The target is a bacterial ketosteroid isomerase-like protein.

Target sequence: MSETERDTETQVLAAADALIDAFARHDRDVYFAAFAADASFVFHHVSEPLPTRAAYEALWRQWEREDGFRVLGCESRARSVQCIGDVALFVHNVRTRVATHAGSETLDERETIAFAKRGGQWLAVHEHLSPHACTAVHDAVNESEVCA

Starting minibinder sequence: SRDEEIVDAYRSLARETYIYINNQFAHSGDKAAVRRFAEKVLRALAEVMEATKDKKDEKSKALYRIAEFYHRKIKKLYDQN

Backbone model:
């Protein structure tokens, strides 16, 4: 890995760390500032892609108002970065603790965040969030194959 | 504890069921089937609410809260579709 690639990987990991830390603290201002205004989002728990940062922020505020949504913590593991020109793909497994009016819950998910360098800063331009391969639904199906 | 494990499993199942219904209303070609499934789920949630509404133990209170929350969210989807 070249010195330039190592420098880029270090910068992207720092941007991802800042984004994840702000999310973990439920710090809306810092979290949403980590995204470009034209960022897009695909979330498995949202039925349609979100085409802008503003659309995601509006939905986040709706969750706060209607569901009592709060992020209580976030753990990032199994991180990788692949740099392709001015774009970097950050991939990780994420474990998130959330609270709603239904109580608190731990979610295990897989996430890809595409970063692009905008004005000398690495900003997130796309996030894809998917279920982890070993979700509760997956585990339940495997257990039921035995027909206990 | 076993009570916490039961509550956690119920919350996870209710959440995944809600996500499934939400996505099916948006994307299924068979909306009537989705409505029938949602009706079954709403009845099951209402049954849990009825069974737990007057209980004082922490497990029952947690189950009531979960069922009420997801009943509200699924009912909203059902009424909109």
């Amino acid at each position: 890995m070249s010195e330039t690639e190592r420098d880029t990987e270090t910068q992207v990991l720092a941007a991802a760390d800042a984004l994840i830390d702000a999310f973990a603290r439920h710090d809306r201002d810092v979290y949403f500032a980590a995204f470009a205004a034209d960022a897009s989002f695909v979330f498995h728990h949202v039925s349609e892609p979100l085409p802008t940062r503003a659309a995601y922020e509006a939905l986040w505020r709706q969750w706060e108002r209607e569901d009592g949504f709060r992020v209580l913590g976030c753990e990032s593991r199994a991180r990788s970065v692949q740099c392709i020109g001015d774009v970097a793909l950050f991939v990780h497994n994420v474990r998130t603790r959330v609270a709603t009016h239904a109580g608190s819950e731990t979610l295990d998910e897989r996430e890809t965040i595409a970063f692009a360098k905008r004005g000398g800063q690495w900003l997130a331009v796309h996030e894809h969030l998917s279920p982890h391969a070993c979700t509760a639904v997956h585990d339940a199906v495997n257990e039921s194959e035995v027909c206990a | 504890s076993r009570d916490e494990e039961i509550v956690d499993a119920y919350r996870s199942l209710a959440r995944e069921t809600y996500i499934y219904i939400n996505n099916q209303f948006a994307h299924s070609g068979d909306k009537a089937a989705v409505r029938r499934f949602a009706e079954k789920v709403l009845r099951a949630l209402a049954e849990v609410m009825e069974a737990t509404k007057d209980k004082k133990d922490e497990k029952s209170k947690a189950l009531y809260r979960i069922a009420e929350f997801y009943h509200r969210k699924i009912k909203k989807l059902y009424d909109q579709n």

All structures and binding outcomes described here are computational predictions, and none has been measured.

## Mutant 1: I19H

Ile19, in helix 1 of the binder, rests against the target's His45. Replacing it with histidine is predicted to weaken binding greatly, so the starting design remains the running best. His19 still meets His45, and binder Arg15 gains a salt bridge to target Glu105, but binder Asn23 loses its hydrogen bond to the backbone of target His44. A flat, polar ring may seat the helix less well than an aliphatic side chain does.

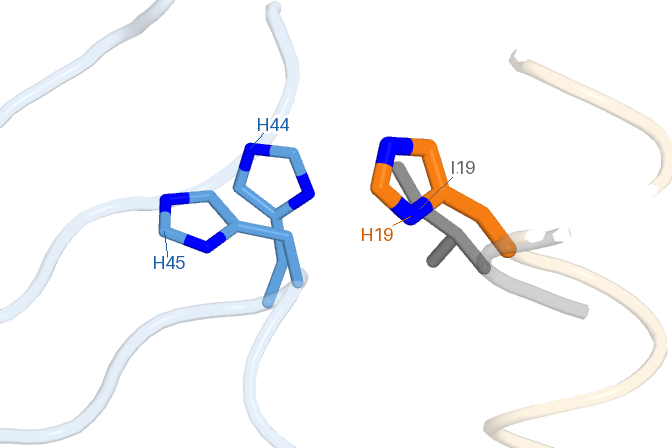
I19H beside target His44 and His45, with the old side chain in gray, the new one in orange and target residues in blue. Here and below, any dashes link polar atoms that lie close in one sampled model; the description keeps to bonds found in a majority of the models.

## Mutant 2: N22L

Binder Asn22, one turn along helix 1, only grazes target His45 and Ser47. The leucine mutant underperforms by a wide margin in silico and is dropped. The binder adopts a different pose, in which Leu22 has no consistent partner on the target. The contacts do not explain why it moves.

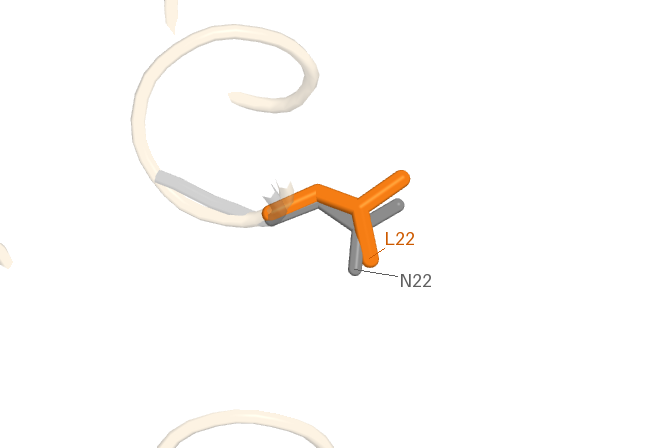
N22L with the old binder superimposed on the new pose and no target residue near enough to draw.

## Mutant 3: F69D

In the binder's helix 3, Phe69 lies against target Asp67, Thr100, His101 and Ala102. With aspartate here, the design is expected to be a much weaker binder, and Phe69 stays. The mutant cannot be placed reliably on the target. It probably suffers both from losing a broad aromatic surface and from bringing a negative charge close to Asp67.

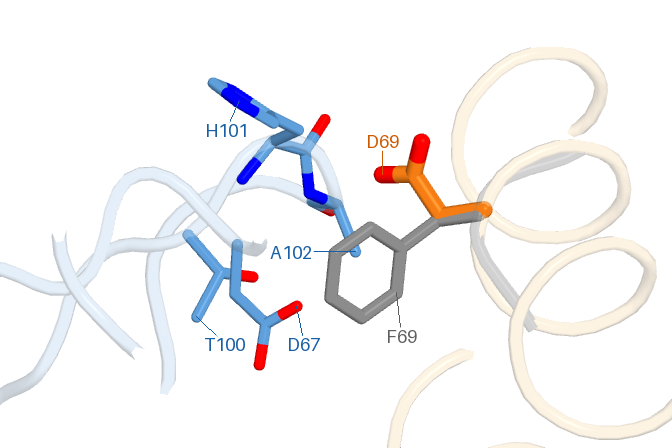
F69D overlaid on the earlier design's pose, with target Asp67, Thr100, His101 and Ala102.

## Mutant 4: K73A

Binder Lys73, also in helix 3, leans on target Asp67 and forms a salt bridge with it. Trimming it to alanine is predicted to be very harmful, so the lysine is retained. No dependable binding arrangement emerges. A methyl group has neither the reach nor the charge to pair with Asp67, which likely accounts for the loss.

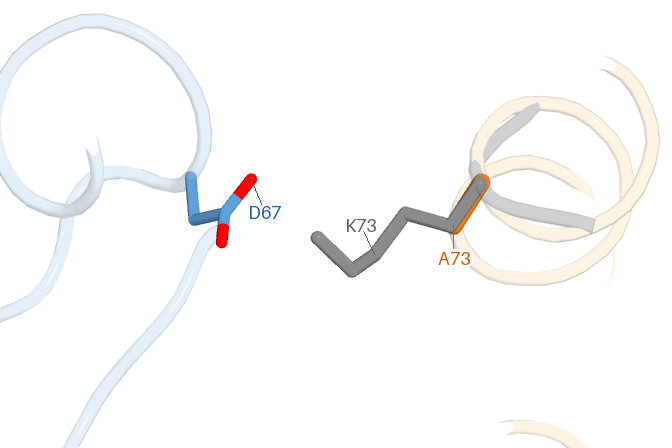
K73A placed on the earlier design's pose, next to target Asp67.

## Mutant 5: R15W

Arg15 in the binder's helix 1 contacts target Leu107. Tryptophan at this position is predicted to weaken binding sharply and is not kept. The binder's placement becomes uncertain. Although a leucine neighbor might seem to invite a hydrophobic partner, the site may prefer arginine, whose flexible stem can touch Leu107 while its charged tip stays near water and target Glu105.

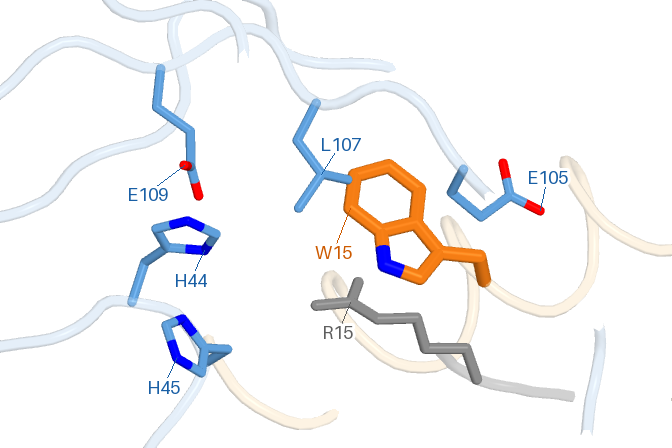
R15W among target His44, His45, Glu105, Leu107 and Glu109.

## Mutant 6: R11I

From helix 1, binder Arg11 hydrogen-bonds to the backbone of target Ala102 and Ser104 and lies along Glu105. The isoleucine mutant badly underperforms in silico, leaving the running best unchanged. Its complex is too uncertain for contacts to be read. Isoleucine cannot make those hydrogen bonds, and its stiff, beta-branched shape may be poorly suited to compensating through packing.

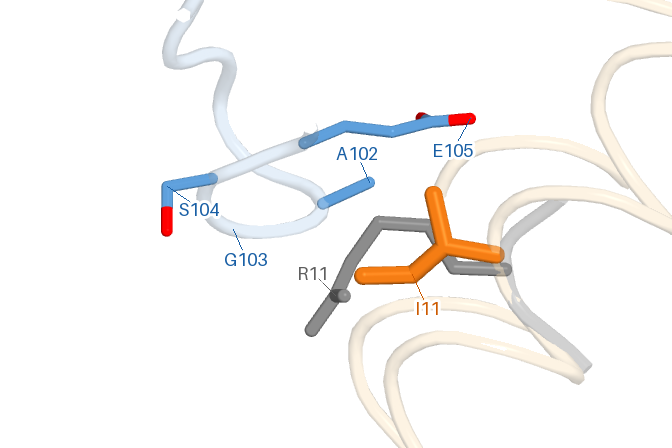
R11I superimposed on the earlier design's pose, with target Ala102, Gly103, Ser104 and Glu105.

## Mutant 7: A26F

Binder Ala26, late in helix 1, makes only glancing contact with target Ser47 and Glu48. Enlarging it to phenylalanine is predicted to be harmful, and the mutation is set aside. Phe26 presses against both residues and binder Arg15 gains a salt bridge to target Glu105, but binder His27 loses its hydrogen bond to the Ser47 backbone. The bulky ring seems to gain its contact at the expense of its neighbor's.

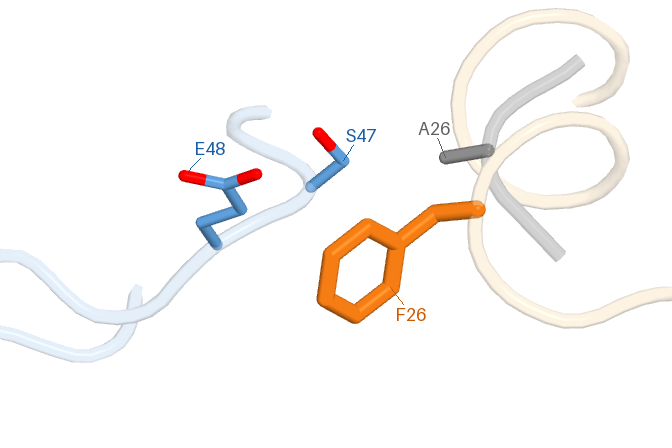
A26F beside target Ser47 and Glu48.

## Mutant 8: E16T

Glu16, in the binder's helix 1, has no lasting contact with the target. Changing it to threonine is predicted to strengthen binding, and this mutant becomes the running best. Thr16 has no regular partner either, so direct contacts do not explain the gain. One possibility is that removing a negative charge eases the approach to an acidic target.

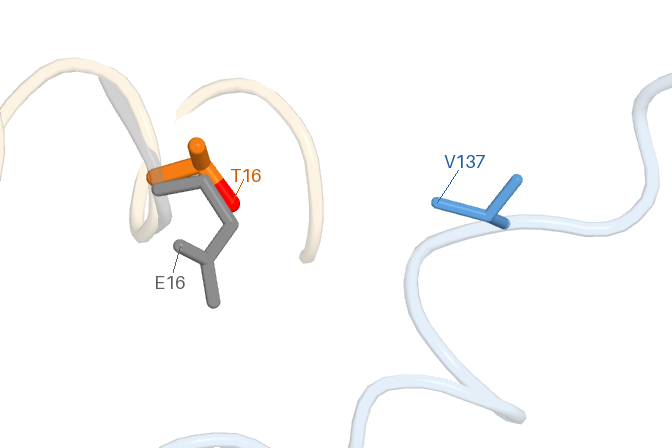
E16T shown with target Val137.

## Mutant 9: S1N

Ser1 lies in a loop at the binder's N-terminus and does not engage the target. Asparagine there is predicted to be harmless but brings no advantage, so the running best still carries E16T alone. Asn1 also stays out of the interface, and exchanging small polar residues at a chain end presumably matters little.

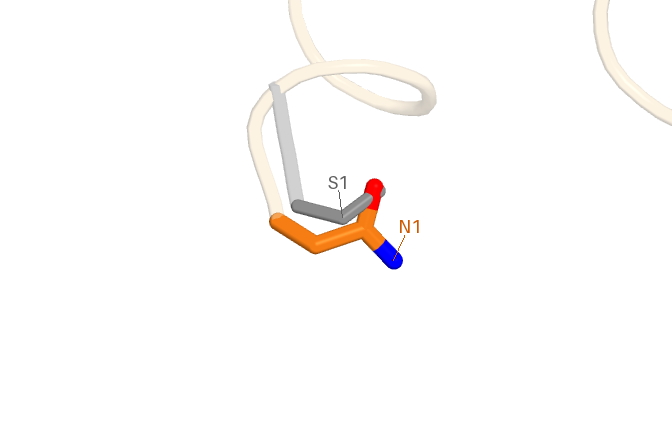
S1N, with no target residue close enough to be shown.

## Mutant 10: I66T

Binder Ile66, in helix 3, sits against target Ala102. The threonine mutant is expected to be a far weaker binder than the running best and is discarded. It yields no trustworthy pose. Threonine keeps the beta branch but is smaller and more polar, so it probably makes a poor partner for the alanine's methyl group.

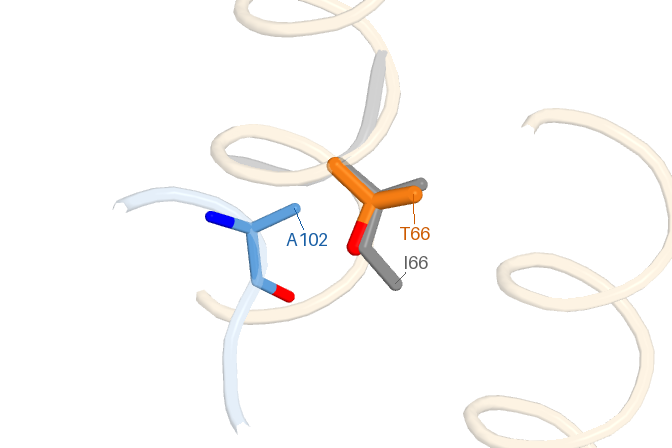
I66T overlaid on the earlier design's pose, beside target Ala102.

## Mutant 11: A26V

Binder Ala26, which brushes target Ser47 and Glu48, now becomes valine. The mutation is predicted to leave binding about the same and is not adopted. Val26 makes fuller contact with both residues and, unlike phenylalanine, spares the hydrogen bond from binder His27. This polar edge apparently accepts a little extra bulk without rewarding it.

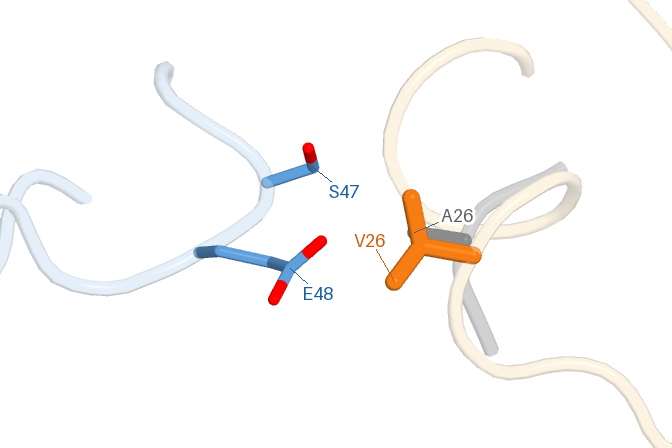
A26V next to target Ser47 and Glu48.

## Mutant 12: R65Y

Arg65 in the binder's helix 3 skims target His101 and Ala102. With tyrosine in its place, the mutant roughly matches the running best in silico and does not replace it. Tyr65 touches the same residues just as lightly, suggesting a peripheral position where neither the charge nor the ring contributes much.

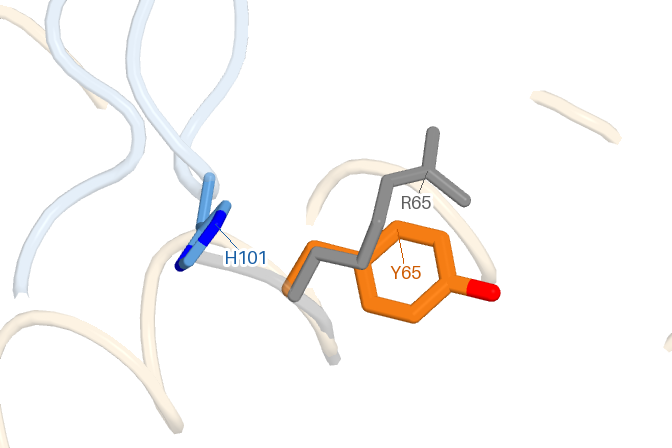
R65Y near target His101.

## Mutant 13: R15L

Binder Arg15, the partner of target Leu107, is changed to leucine. A large weakening of binding is predicted, so arginine remains. As with tryptophan, the binder has no well-defined placement. Hydrophobic residues of quite different sizes fare alike here, which suggests that arginine's length, flexibility or charge is what counts.

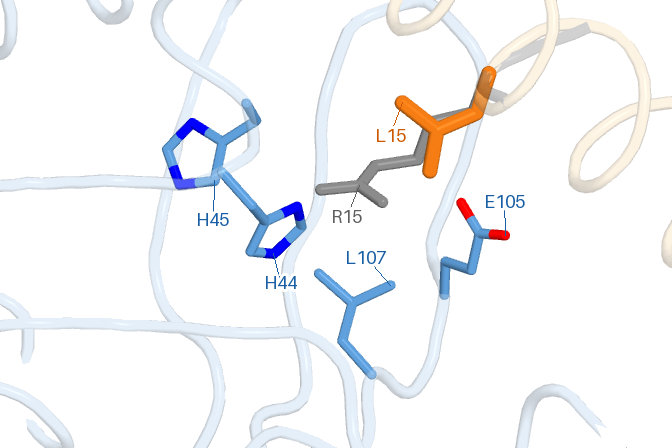
R15L placed on the earlier design's pose, with target His44, His45, Glu105 and Leu107.

## Mutant 14: I66L

Binder Ile66, in contact with target Ala102, is swapped for its isomer leucine. This is predicted to be very harmful, and Ile66 is kept. Leu66 still reaches Ala102 and binder His27 gains a hydrogen bond to target Glu48, but binder Asn23 no longer bonds to the backbone of target His44. The altered branching may change how helix 1 sits. I19H loses that same bond, hinting at its importance, though neither mutant tests it in isolation.

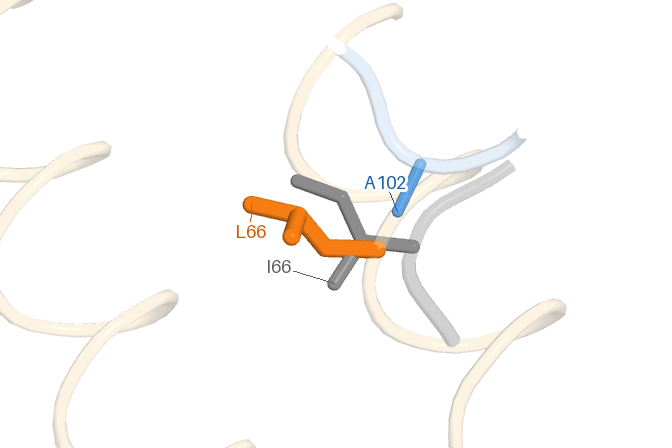
I66L beside target Ala102.

## Mutant 15: N22L

In the running best, which carries E16T, binder Asn22 lightly brushes target His45, Val46 and Ser47. Leucine here is predicted to be helpful, making E16T/N22L the running best. Leu22 settles against Val46 and Ser47, plausibly burying nonpolar surface that asparagine covers poorly.

The same mutation strongly underperforms in silico in mutant 2, and the two backgrounds differ only at position 16. The contacts do not reveal how these positions are coupled, but the comparison shows that a mutation's predicted effect can reverse after a single change elsewhere.

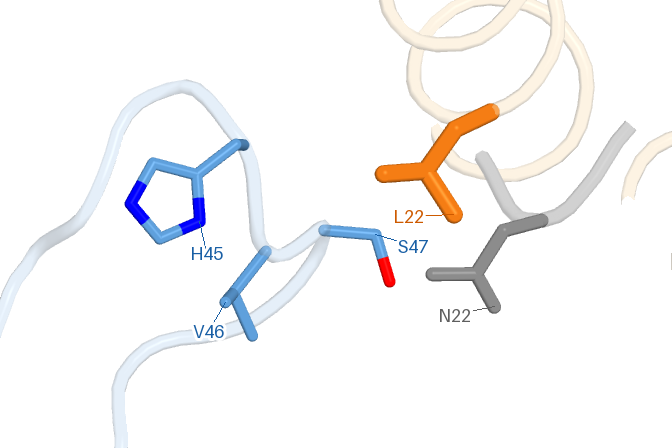
N22L with target His45, Val46 and Ser47.

## Mutant 16: L13R

Leu13, in the binder's helix 1, makes no persistent contact with the target. The arginine mutant outperforms the running best in silico and takes its place. The pose shifts, and Arg13 just reaches His138 and Val141 near the target's C-terminus. Such faint contacts hardly explain the gain. Attraction to the acidic residues in that tail may contribute, although no salt bridge appears.

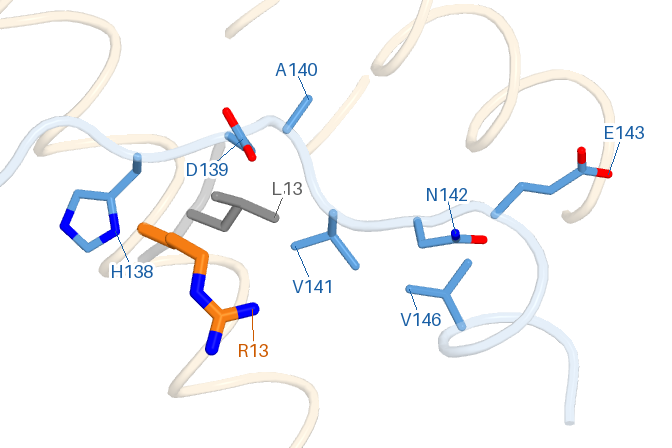
L13R with target His138, Asp139, Ala140, Val141, Asn142, Glu143 and Val146.

## Mutant 17: R11L

Binder Arg11 now lies along target Gly103, Ser104 and Glu105 while hydrogen-bonding to the backbone of Ala102 and Ser104. Substituting leucine is predicted to be harmless, with no clear gain, so the running best keeps arginine. In a shifted pose, Leu11 nestles against Ala102, Gly103 and Glu105. Binder Arg15 gains packing and a salt bridge with Glu105, and binder Arg65 closes on target His101, while binder Ile66 leaves Ala102.

These new contacts may offset the lost hydrogen bonds. Leucine may also fit better than the isoleucine of mutant 6, but the backgrounds differ, so shape alone cannot be credited.

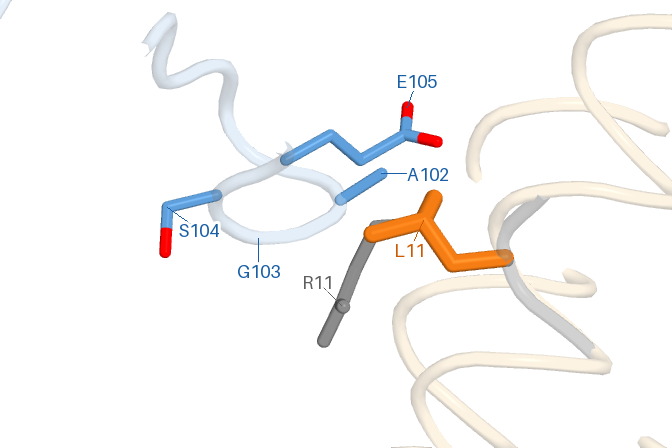
R11L with the old binder superimposed on the new pose, showing target Ala102, Gly103, Ser104 and Glu105.

## The final design and what the target wants

The best design overall is L13R/E16T/N22L. It is expected to be a much stronger binder than the starting design, and its interface is predicted with confidence.

Final sequence: SRDEEIVDAYRSRARTTYIYILNQFAHSGDKAAVRRFAEKVLRALAEVMEATKDKKDEKSKALYRIAEFYHRKIKKLYDQN

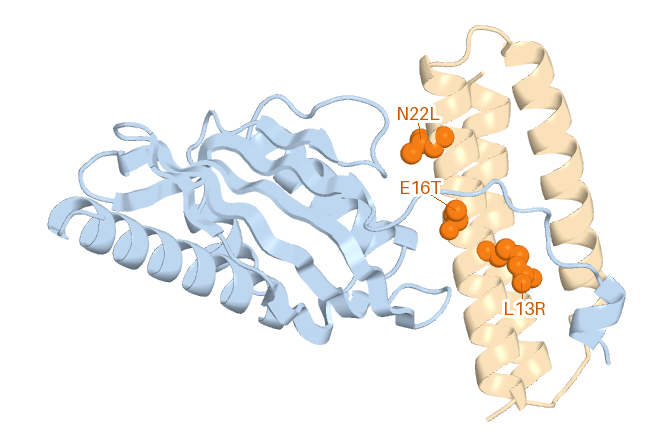
The whole final complex, with the target in pale blue, the binder in pale orange and the side chains of L13R/E16T/N22L as orange spheres.

On binder helix 3, the predictions favor hydrophobic packing next to positive charge. Ile66 meets target Ala102, and the aromatic Phe69 spans target Asp67 and the loop from Thr100 to Ala102. Binder Arg72 and Lys73 form salt bridges with Asp67, while target Glu66 pairs with binder Lys76 and accepts a backbone hydrogen bond from Arg72. Of these basic residues, only Lys73 is tested by mutation.

On binder helix 1, they favor aliphatic side chains at position 19 and, once Thr16 is present, at position 22. These cover the target loop from His44 to Ser47, whose backbone hydrogen-bonds to binder Asn23 and His27. Arginine is preferred at binder position 15, against target Leu107. Binder Arg11 grips the backbone of target Ala102 and Ser104, although leucine does about as well in the final background. Outside the main contacts, binder Thr16 and Arg13 are favored, perhaps because both make the binder more positive.

The predictions argue against an acid at binder position 69, truncation of Lys73, histidine at 19, hydrophobic replacements for Arg15, a large ring at 26 and, at least in the starting design, isoleucine at 11. They also disfavor even conservative changes to Ile66, where side-chain shape appears to matter as well as hydrophobicity.